The target is an X8 domain-containing protein from Magnoliopsida.

Target sequence: MAKLPALCLCLLIFSSKTWCIAKPSTDETALQNNIEYACPLVDCSKFLQPGCPCFEPDNRMNHASVAMNVFYQRNGRNKWNCDFNNSGLITLTDPSYGGCVFE

Starting binder: DFSEELEELFDESFKEMKKLIKETDDEDEILKTLESIVKRILSFLESFASEFMEAAQKAPKEEAKKDEEEIEEMEEMFREAMEKFARKLLKLV

All structures and binding changes here come from a computer model's assessment of each variant's interface, and none were measured.

Round 1 tried I30->L + L34->D + L90->R on the binder. I30 had grazed target M1 and L4, L34 had packed against target L11, and L90 against target P5 and C8. The result was a poorer predicted binder than the start. The pose shifted, leaving L30 on target K3, D34 on target C10 and R90 without a stable partner. Placing charges against a greasy helix was a plausible cause.

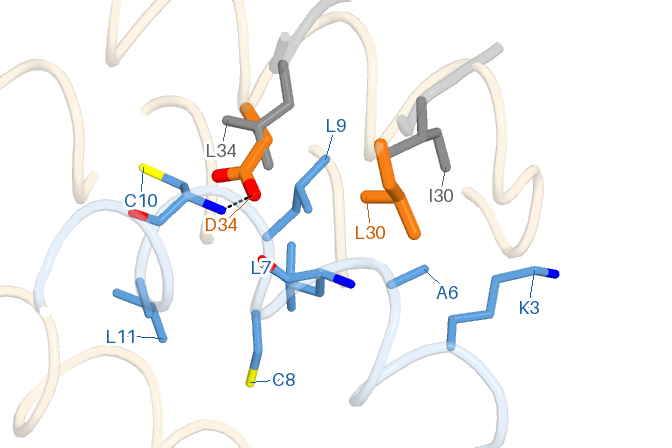
L34->D and I30->L near target K3 and A6 through L11, with old side chains gray, new ones orange and target residues blue. Dashes in these pictures mark polar contacts in a single prediction; the text counts only contacts that most of the models share.

Round 2 made A56->V + M82->V + L90->Y, where A56 had rested on target P24, M82 on target L11 and S15, and L90 on target P5 and C8. Predicted affinity fell sharply. No reliable complex emerged, so there were no contacts to explain the loss.

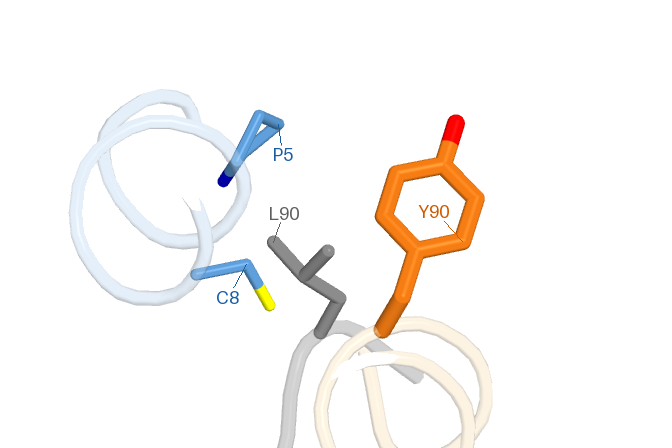
L90->Y beside target P5 and C8.

Round 3 tested L90->F alone, again opposite target P5 and C8. Predicted binding was essentially unchanged. F90 held no consistent contact, which suggested that the leucine's packing had contributed little.

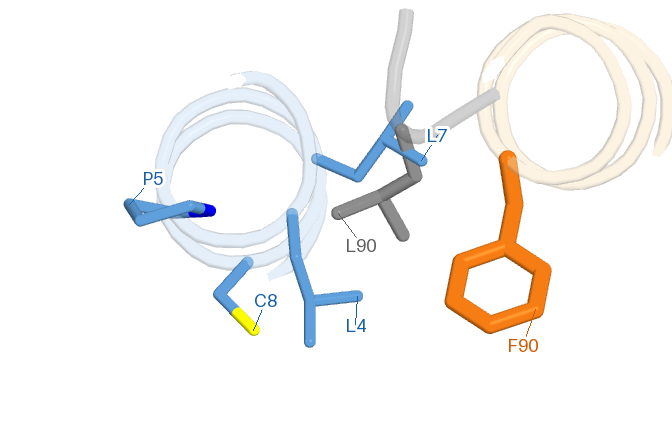
L90->F with target L4, P5, L7 and C8.

In round 4, R79->Q replaced an arginine that only brushed target L92. Predicted affinity stayed about level. Q79 packed against that leucine, but binder E75 lost its hydrogen bond to target T91 and binder K61 its packing with target D27, so gains and losses may have cancelled.

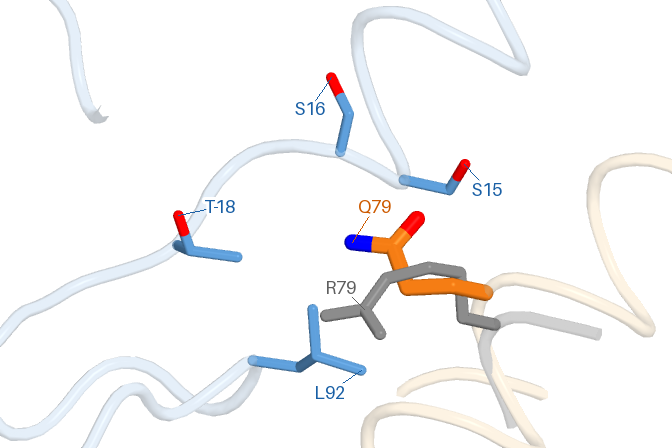
R79->Q with target S15, S16, T18 and L92.

Round 5, M82->L, altered a residue lying against target L11 and S15. It made little difference to predicted binding. L82 found no lasting partner, implying that the methionine's contacts were dispensable.

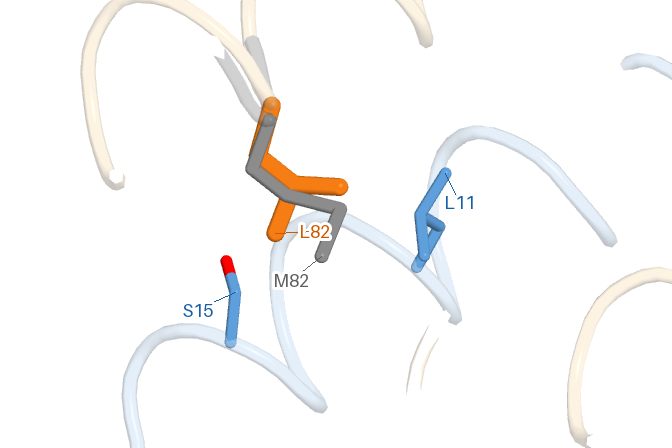
M82->L beside target L11 and S15.

Round 6 combined E68->R + E72->A + E75->Q. E68 had lain along target K23 to S25 and hydrogen-bonded to S25, E72 had touched target L89, and E75 had hydrogen-bonded to target T91 and the L92 backbone. The set was computed to be highly unfavorable, and the binder could not be placed with confidence. An arginine near target K23 may have been repelled, though the effects could not be separated.

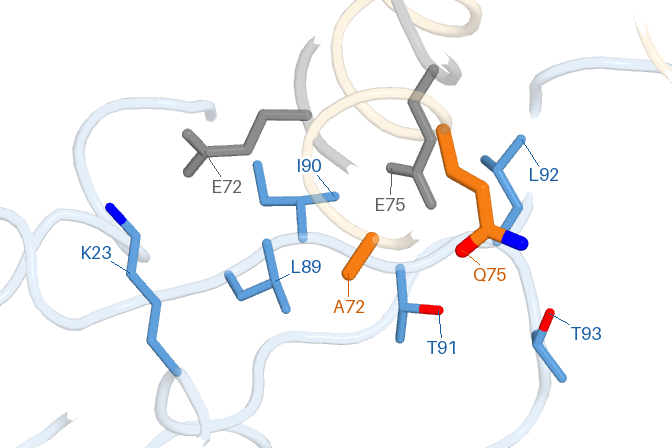
E75->Q and E72->A with target K23 and L89 through T93.

Round 7 introduced I21->Q + A56->V + E72->R. Binder I21 had skimmed target M1 and L4, while A56 sat on target P24 and E72 on target L89. This variant was predicted to bind much more weakly and had no dependable pose. It shared A56->V with round 2, making crowding at the target proline one possible explanation.

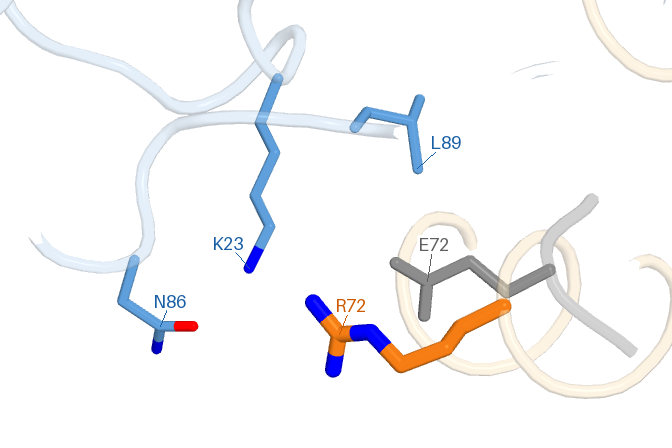
E72->R with target K23, N86 and L89.

Round 8 took E75->Q by itself, changing the glutamate bonded to target T91 and the L92 backbone. Predicted affinity rose greatly, and this replaced the start as the best design so far. Q75 kept those bonds and added one to the backbone of target I90. The likely reason is that an amide can both donate and accept hydrogen bonds, matching a strand's exposed backbone, whereas a carboxylate only accepts. The loss in round 6 therefore probably involved the mutations at binder 68 or 72.

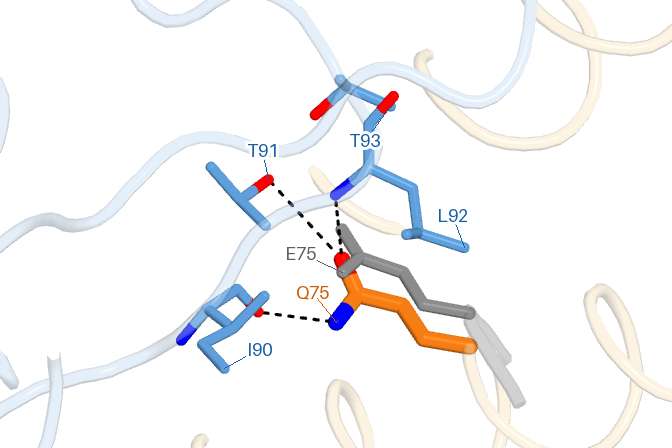
E75->Q alongside target I90, T91, L92 and T93.

With Q75 carried forward, round 9 added L31->M + K61->L + F85->I. L31 had nestled among target L4, L7 and C8, while K61 lightly touched target S25 and D27, and F85 grazed target L12. Predicted binding was reduced. L61 packed against target S25, but neither M31 nor I85 stayed in contact. Losing the leucine's fit against the target helix may have mattered most.

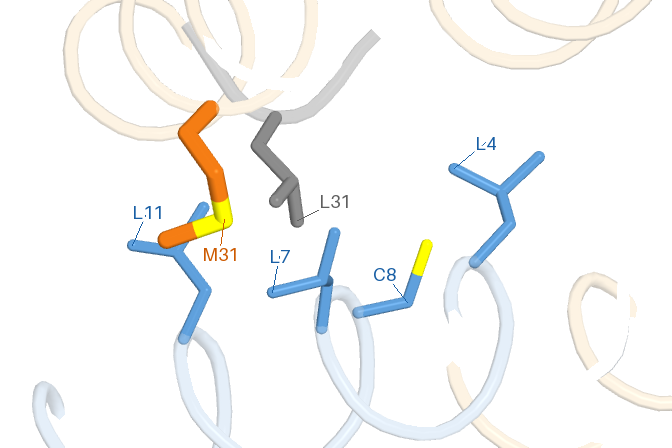
L31->M with target L4, L7, C8 and L11.

Round 10 was L42->M + Q75->M + M82->I. Q75 had hydrogen-bonded along target I90 to L92, with only marginal contact from L42 to target S15, L92 and T93 and from M82 to target L12. The variant was a poorer predicted binder. M42 stayed marginal and I82 had no regular partner. M75 still lay against target T91 and L92 but made no hydrogen bonds, suggesting that packing alone could not replace the amide.

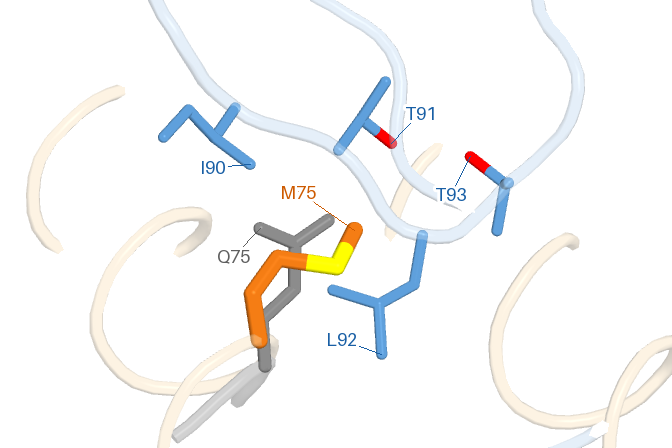
Q75->M alongside target I90 through T93.

Round 11 tried D25->Y + L45->A + R79->Y. L45 had packed against target L92 and T93, while D25 just reached target M1 and R79 brushed target L92. Predicted affinity fell. Y25 settled on target M1 and L4, but A45 scarcely reached target L92, Y79 made only glancing contacts, and binder Q75 lost its bond to target T91. Shortening L45 plausibly cost more than the new packing returned.

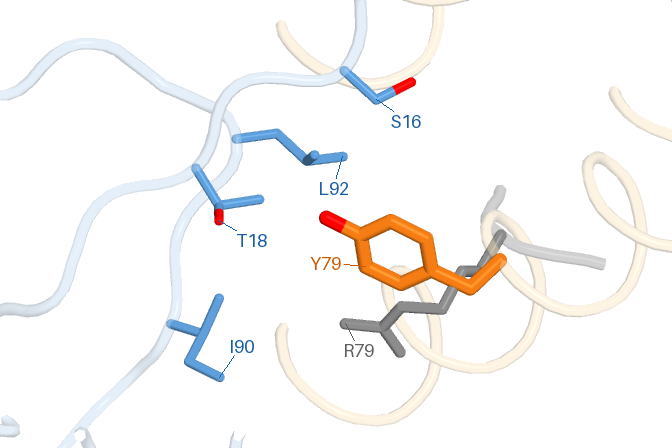
R79->Y with target S16, T18, I90 and L92.

In round 12 came A56->F + E68->T + F78->L. A56 had contacted target P24, E68 had hydrogen-bonded to target S25, and F78 had leaned on target L92. Predicted binding was greatly reduced, with no trustworthy arrangement of the chains. Phenylalanine may have been too bulky at 56, or threonine too short to preserve the bonds at 68.

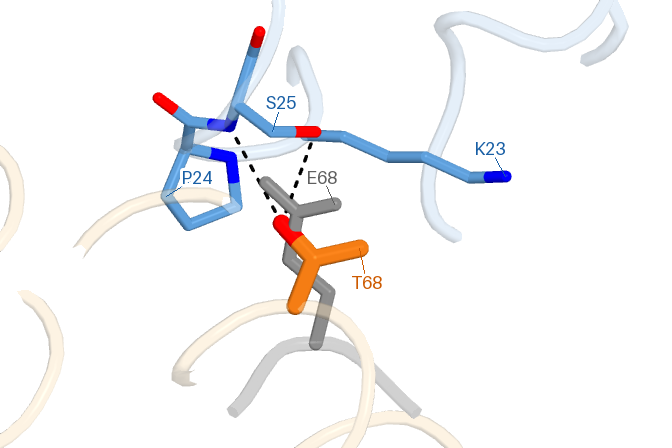
E68->T beside target K23, P24 and S25.

Round 13 made V38->L + E46->H + R79->Q. V38 had hardly reached target L12 and S15, E46 had rested on target T93, and R79 had brushed target L92. This was predicted to bind more tightly and became the best design so far. L38 packed against target L11, L12 and S15, H46 against target T93, and Q79 against target L92. Binder L42, A86 and L90 also gained helix contacts, although Q75 lost its bond to target T91. The longer leucine plausibly filled a gap, but it was never tested alone, and R79->Q had been neutral in the starting design.

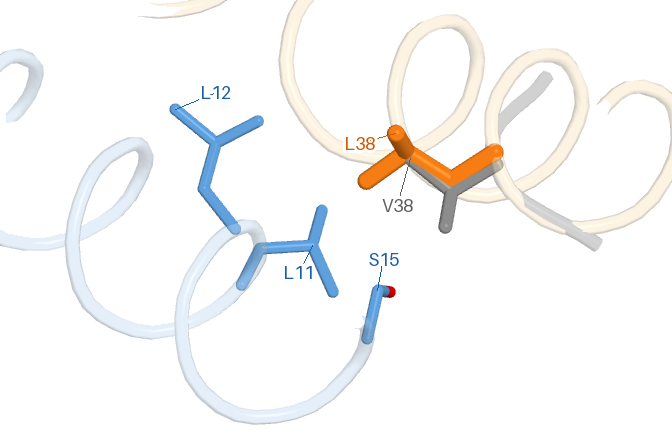
V38->L with target L11, L12 and S15.

Building on that design, round 14 tried K65->R + F85->Q + L90->P. K65 had grazed target S25, F85 had packed against target L12, and L90 against target L9 and L12. The combination was computed to be strongly unfavorable and gave no convincing complex. Proline could have disrupted the binder's third helix, while glutamine removed a hydrophobic surface.

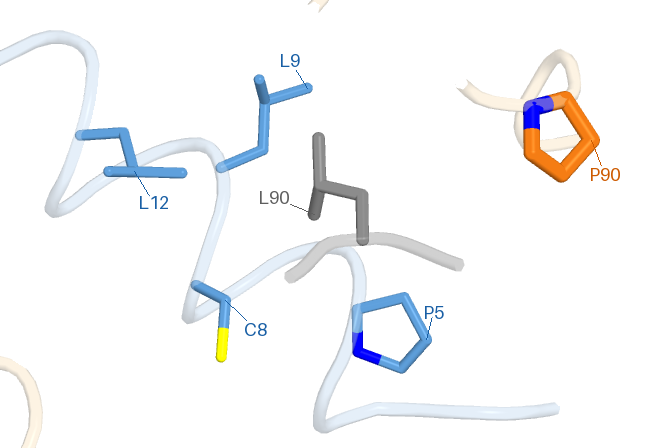
L90->P, overlaid on the earlier design's pose, with target P5, C8, L9 and L12.

Round 15 used L38->V + F78->A + L89->I. L38 had covered target L11, L12 and S15, F78 had met target L92, and binder L89 had skimmed target L12. Predicted affinity dropped steeply. Although I89 picked up target C8, both V38 and A78 were left with faint contacts, and binder L42 and L90 lost the packing gained in round 13. This fit a need for hydrophobic bulk at 38, 78 or both.

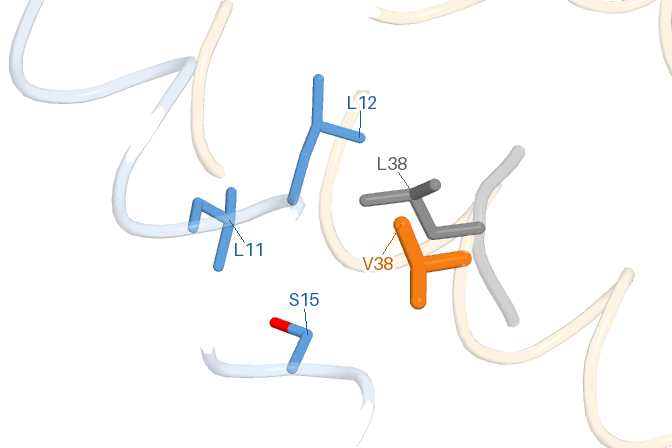
L38->V with target L11, L12 and S15.

Round 16 tested L34->F, at a leucine seated against target C8 and L11. The mutant was predicted to bind more weakly. The pose moved, F34 landed on target L4 and L7, and binder E27, I30 and L31 lost helix contacts. The ring was probably too large for the leucine's place.

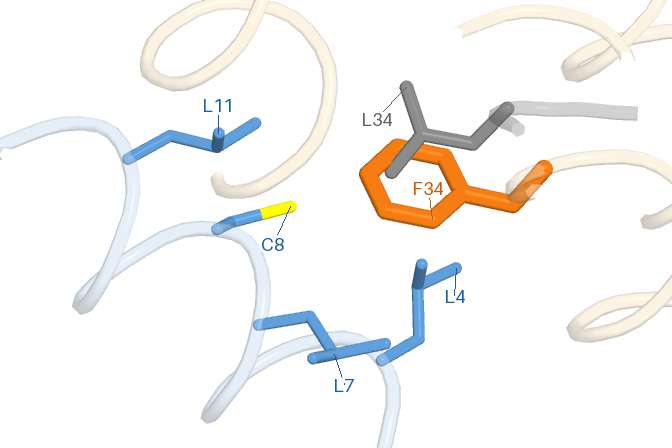
L34->F among target L4, L7, C8 and L11.

Round 17 brought E27->Y + E35->W + Q75->F. E27 had touched target L4, E35 had touched target L11, and Q75 had bonded to the backbone of target I90 and L92. It was a far poorer predicted binder. In an altered pose, Y27 hydrogen-bonded to the backbone of target A2 and K3, W35 grazed target I13, and F75 lay along target I90 to L92 without hydrogen bonds. As in round 10, losing the amide likely contributed.

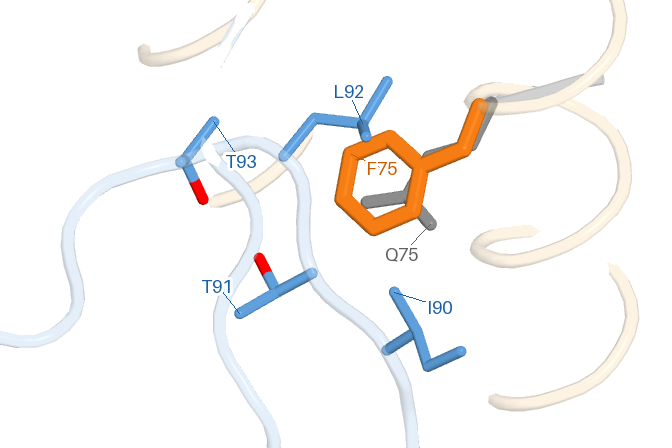
Q75->F alongside target I90 through T93.

Round 18 combined L31->R + L42->Q + E68->R. L31 had packed against target L4, L7 and C8, L42 against target S15, and E68 had bonded to target S25. Predicted binding was severely reduced, and no reliable pose was found. Arginine seems ill suited both to the hydrophobic helix and to the neighborhood of target K23, but neither change was isolated.

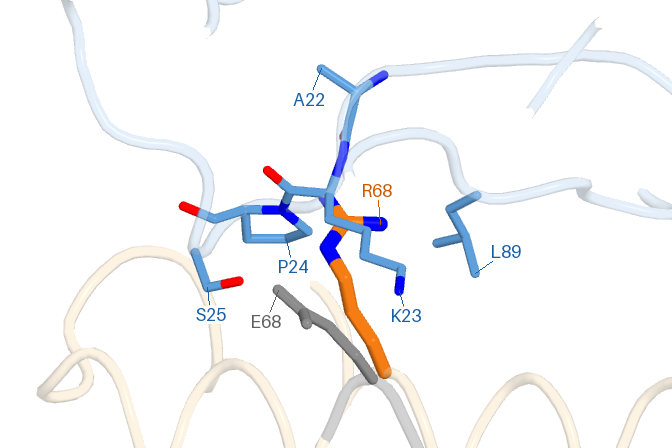
E68->R, overlaid on the earlier design's pose, with target A22 through S25 and L89.

Round 19, K65->E, reversed a charge at the fringe of target S25. Predicted binding was about the same, and the mutation was not kept. E65 made equally slight contact, so the position was probably too peripheral for its charge to matter.

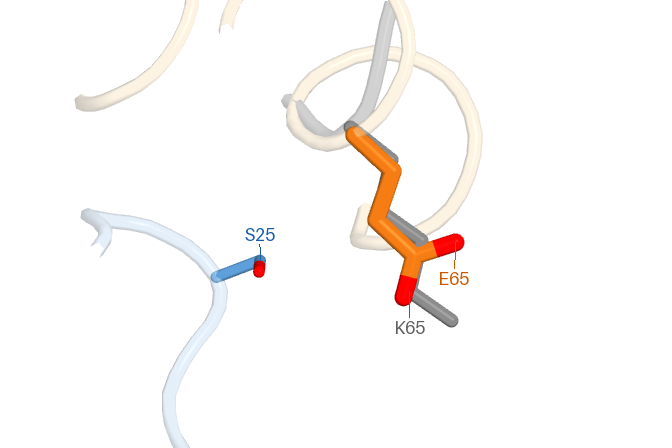
K65->E near target S25.

The best design overall came from round 13. It carried V38->L + E46->H + E75->Q + R79->Q and was a far better predicted binder than the start, with a confidently modelled interface.

Final binder: DFSEELEELFDESFKEMKKLIKETDDEDEILKTLESILKRILSFLHSFASEFMEAAQKAPKEEAKKDEEEIEEMQEMFQEAMEKFARKLLKLV

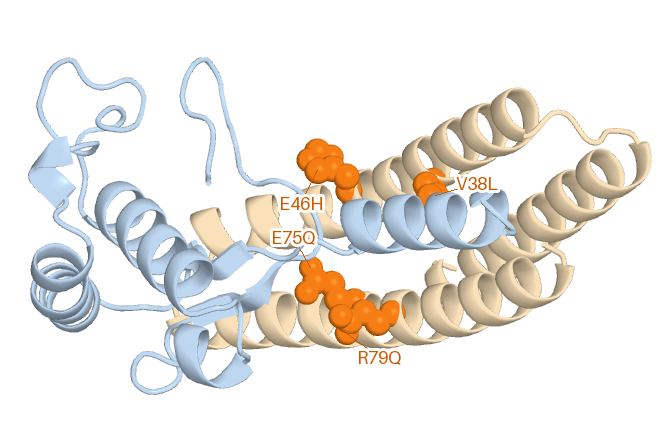
The whole final complex, with the target pale blue, the binder pale orange and side chains that differ from the start as orange spheres.

The predictions favor a binder that engages three patches. At target I90 to T93, the clearest preference is for glutamine at binder 75, hydrogen-bonding to the backbone. Around it, binder L45 and F78 supply hydrophobic bulk against target L92, with H46 and Q79 alongside. Along the target helix from L4 to S15, the predictions favor leucines at binder 31, 34 and 38. At the target loop from K23 to S25, they favor keeping a small alanine at binder 56 and a hydrogen-bonding glutamate at 68.

The changes to avoid, by these predictions, are a nonpolar residue at binder 75, a charge or aromatic ring at 34, smaller side chains at 38, 45 and 78, larger ones at 56, and replacement of L31 or E68. Apart from the preference for glutamine over glutamate at 75 and for leucine over phenylalanine at 34, these lessons rest on combined mutations and are less certain.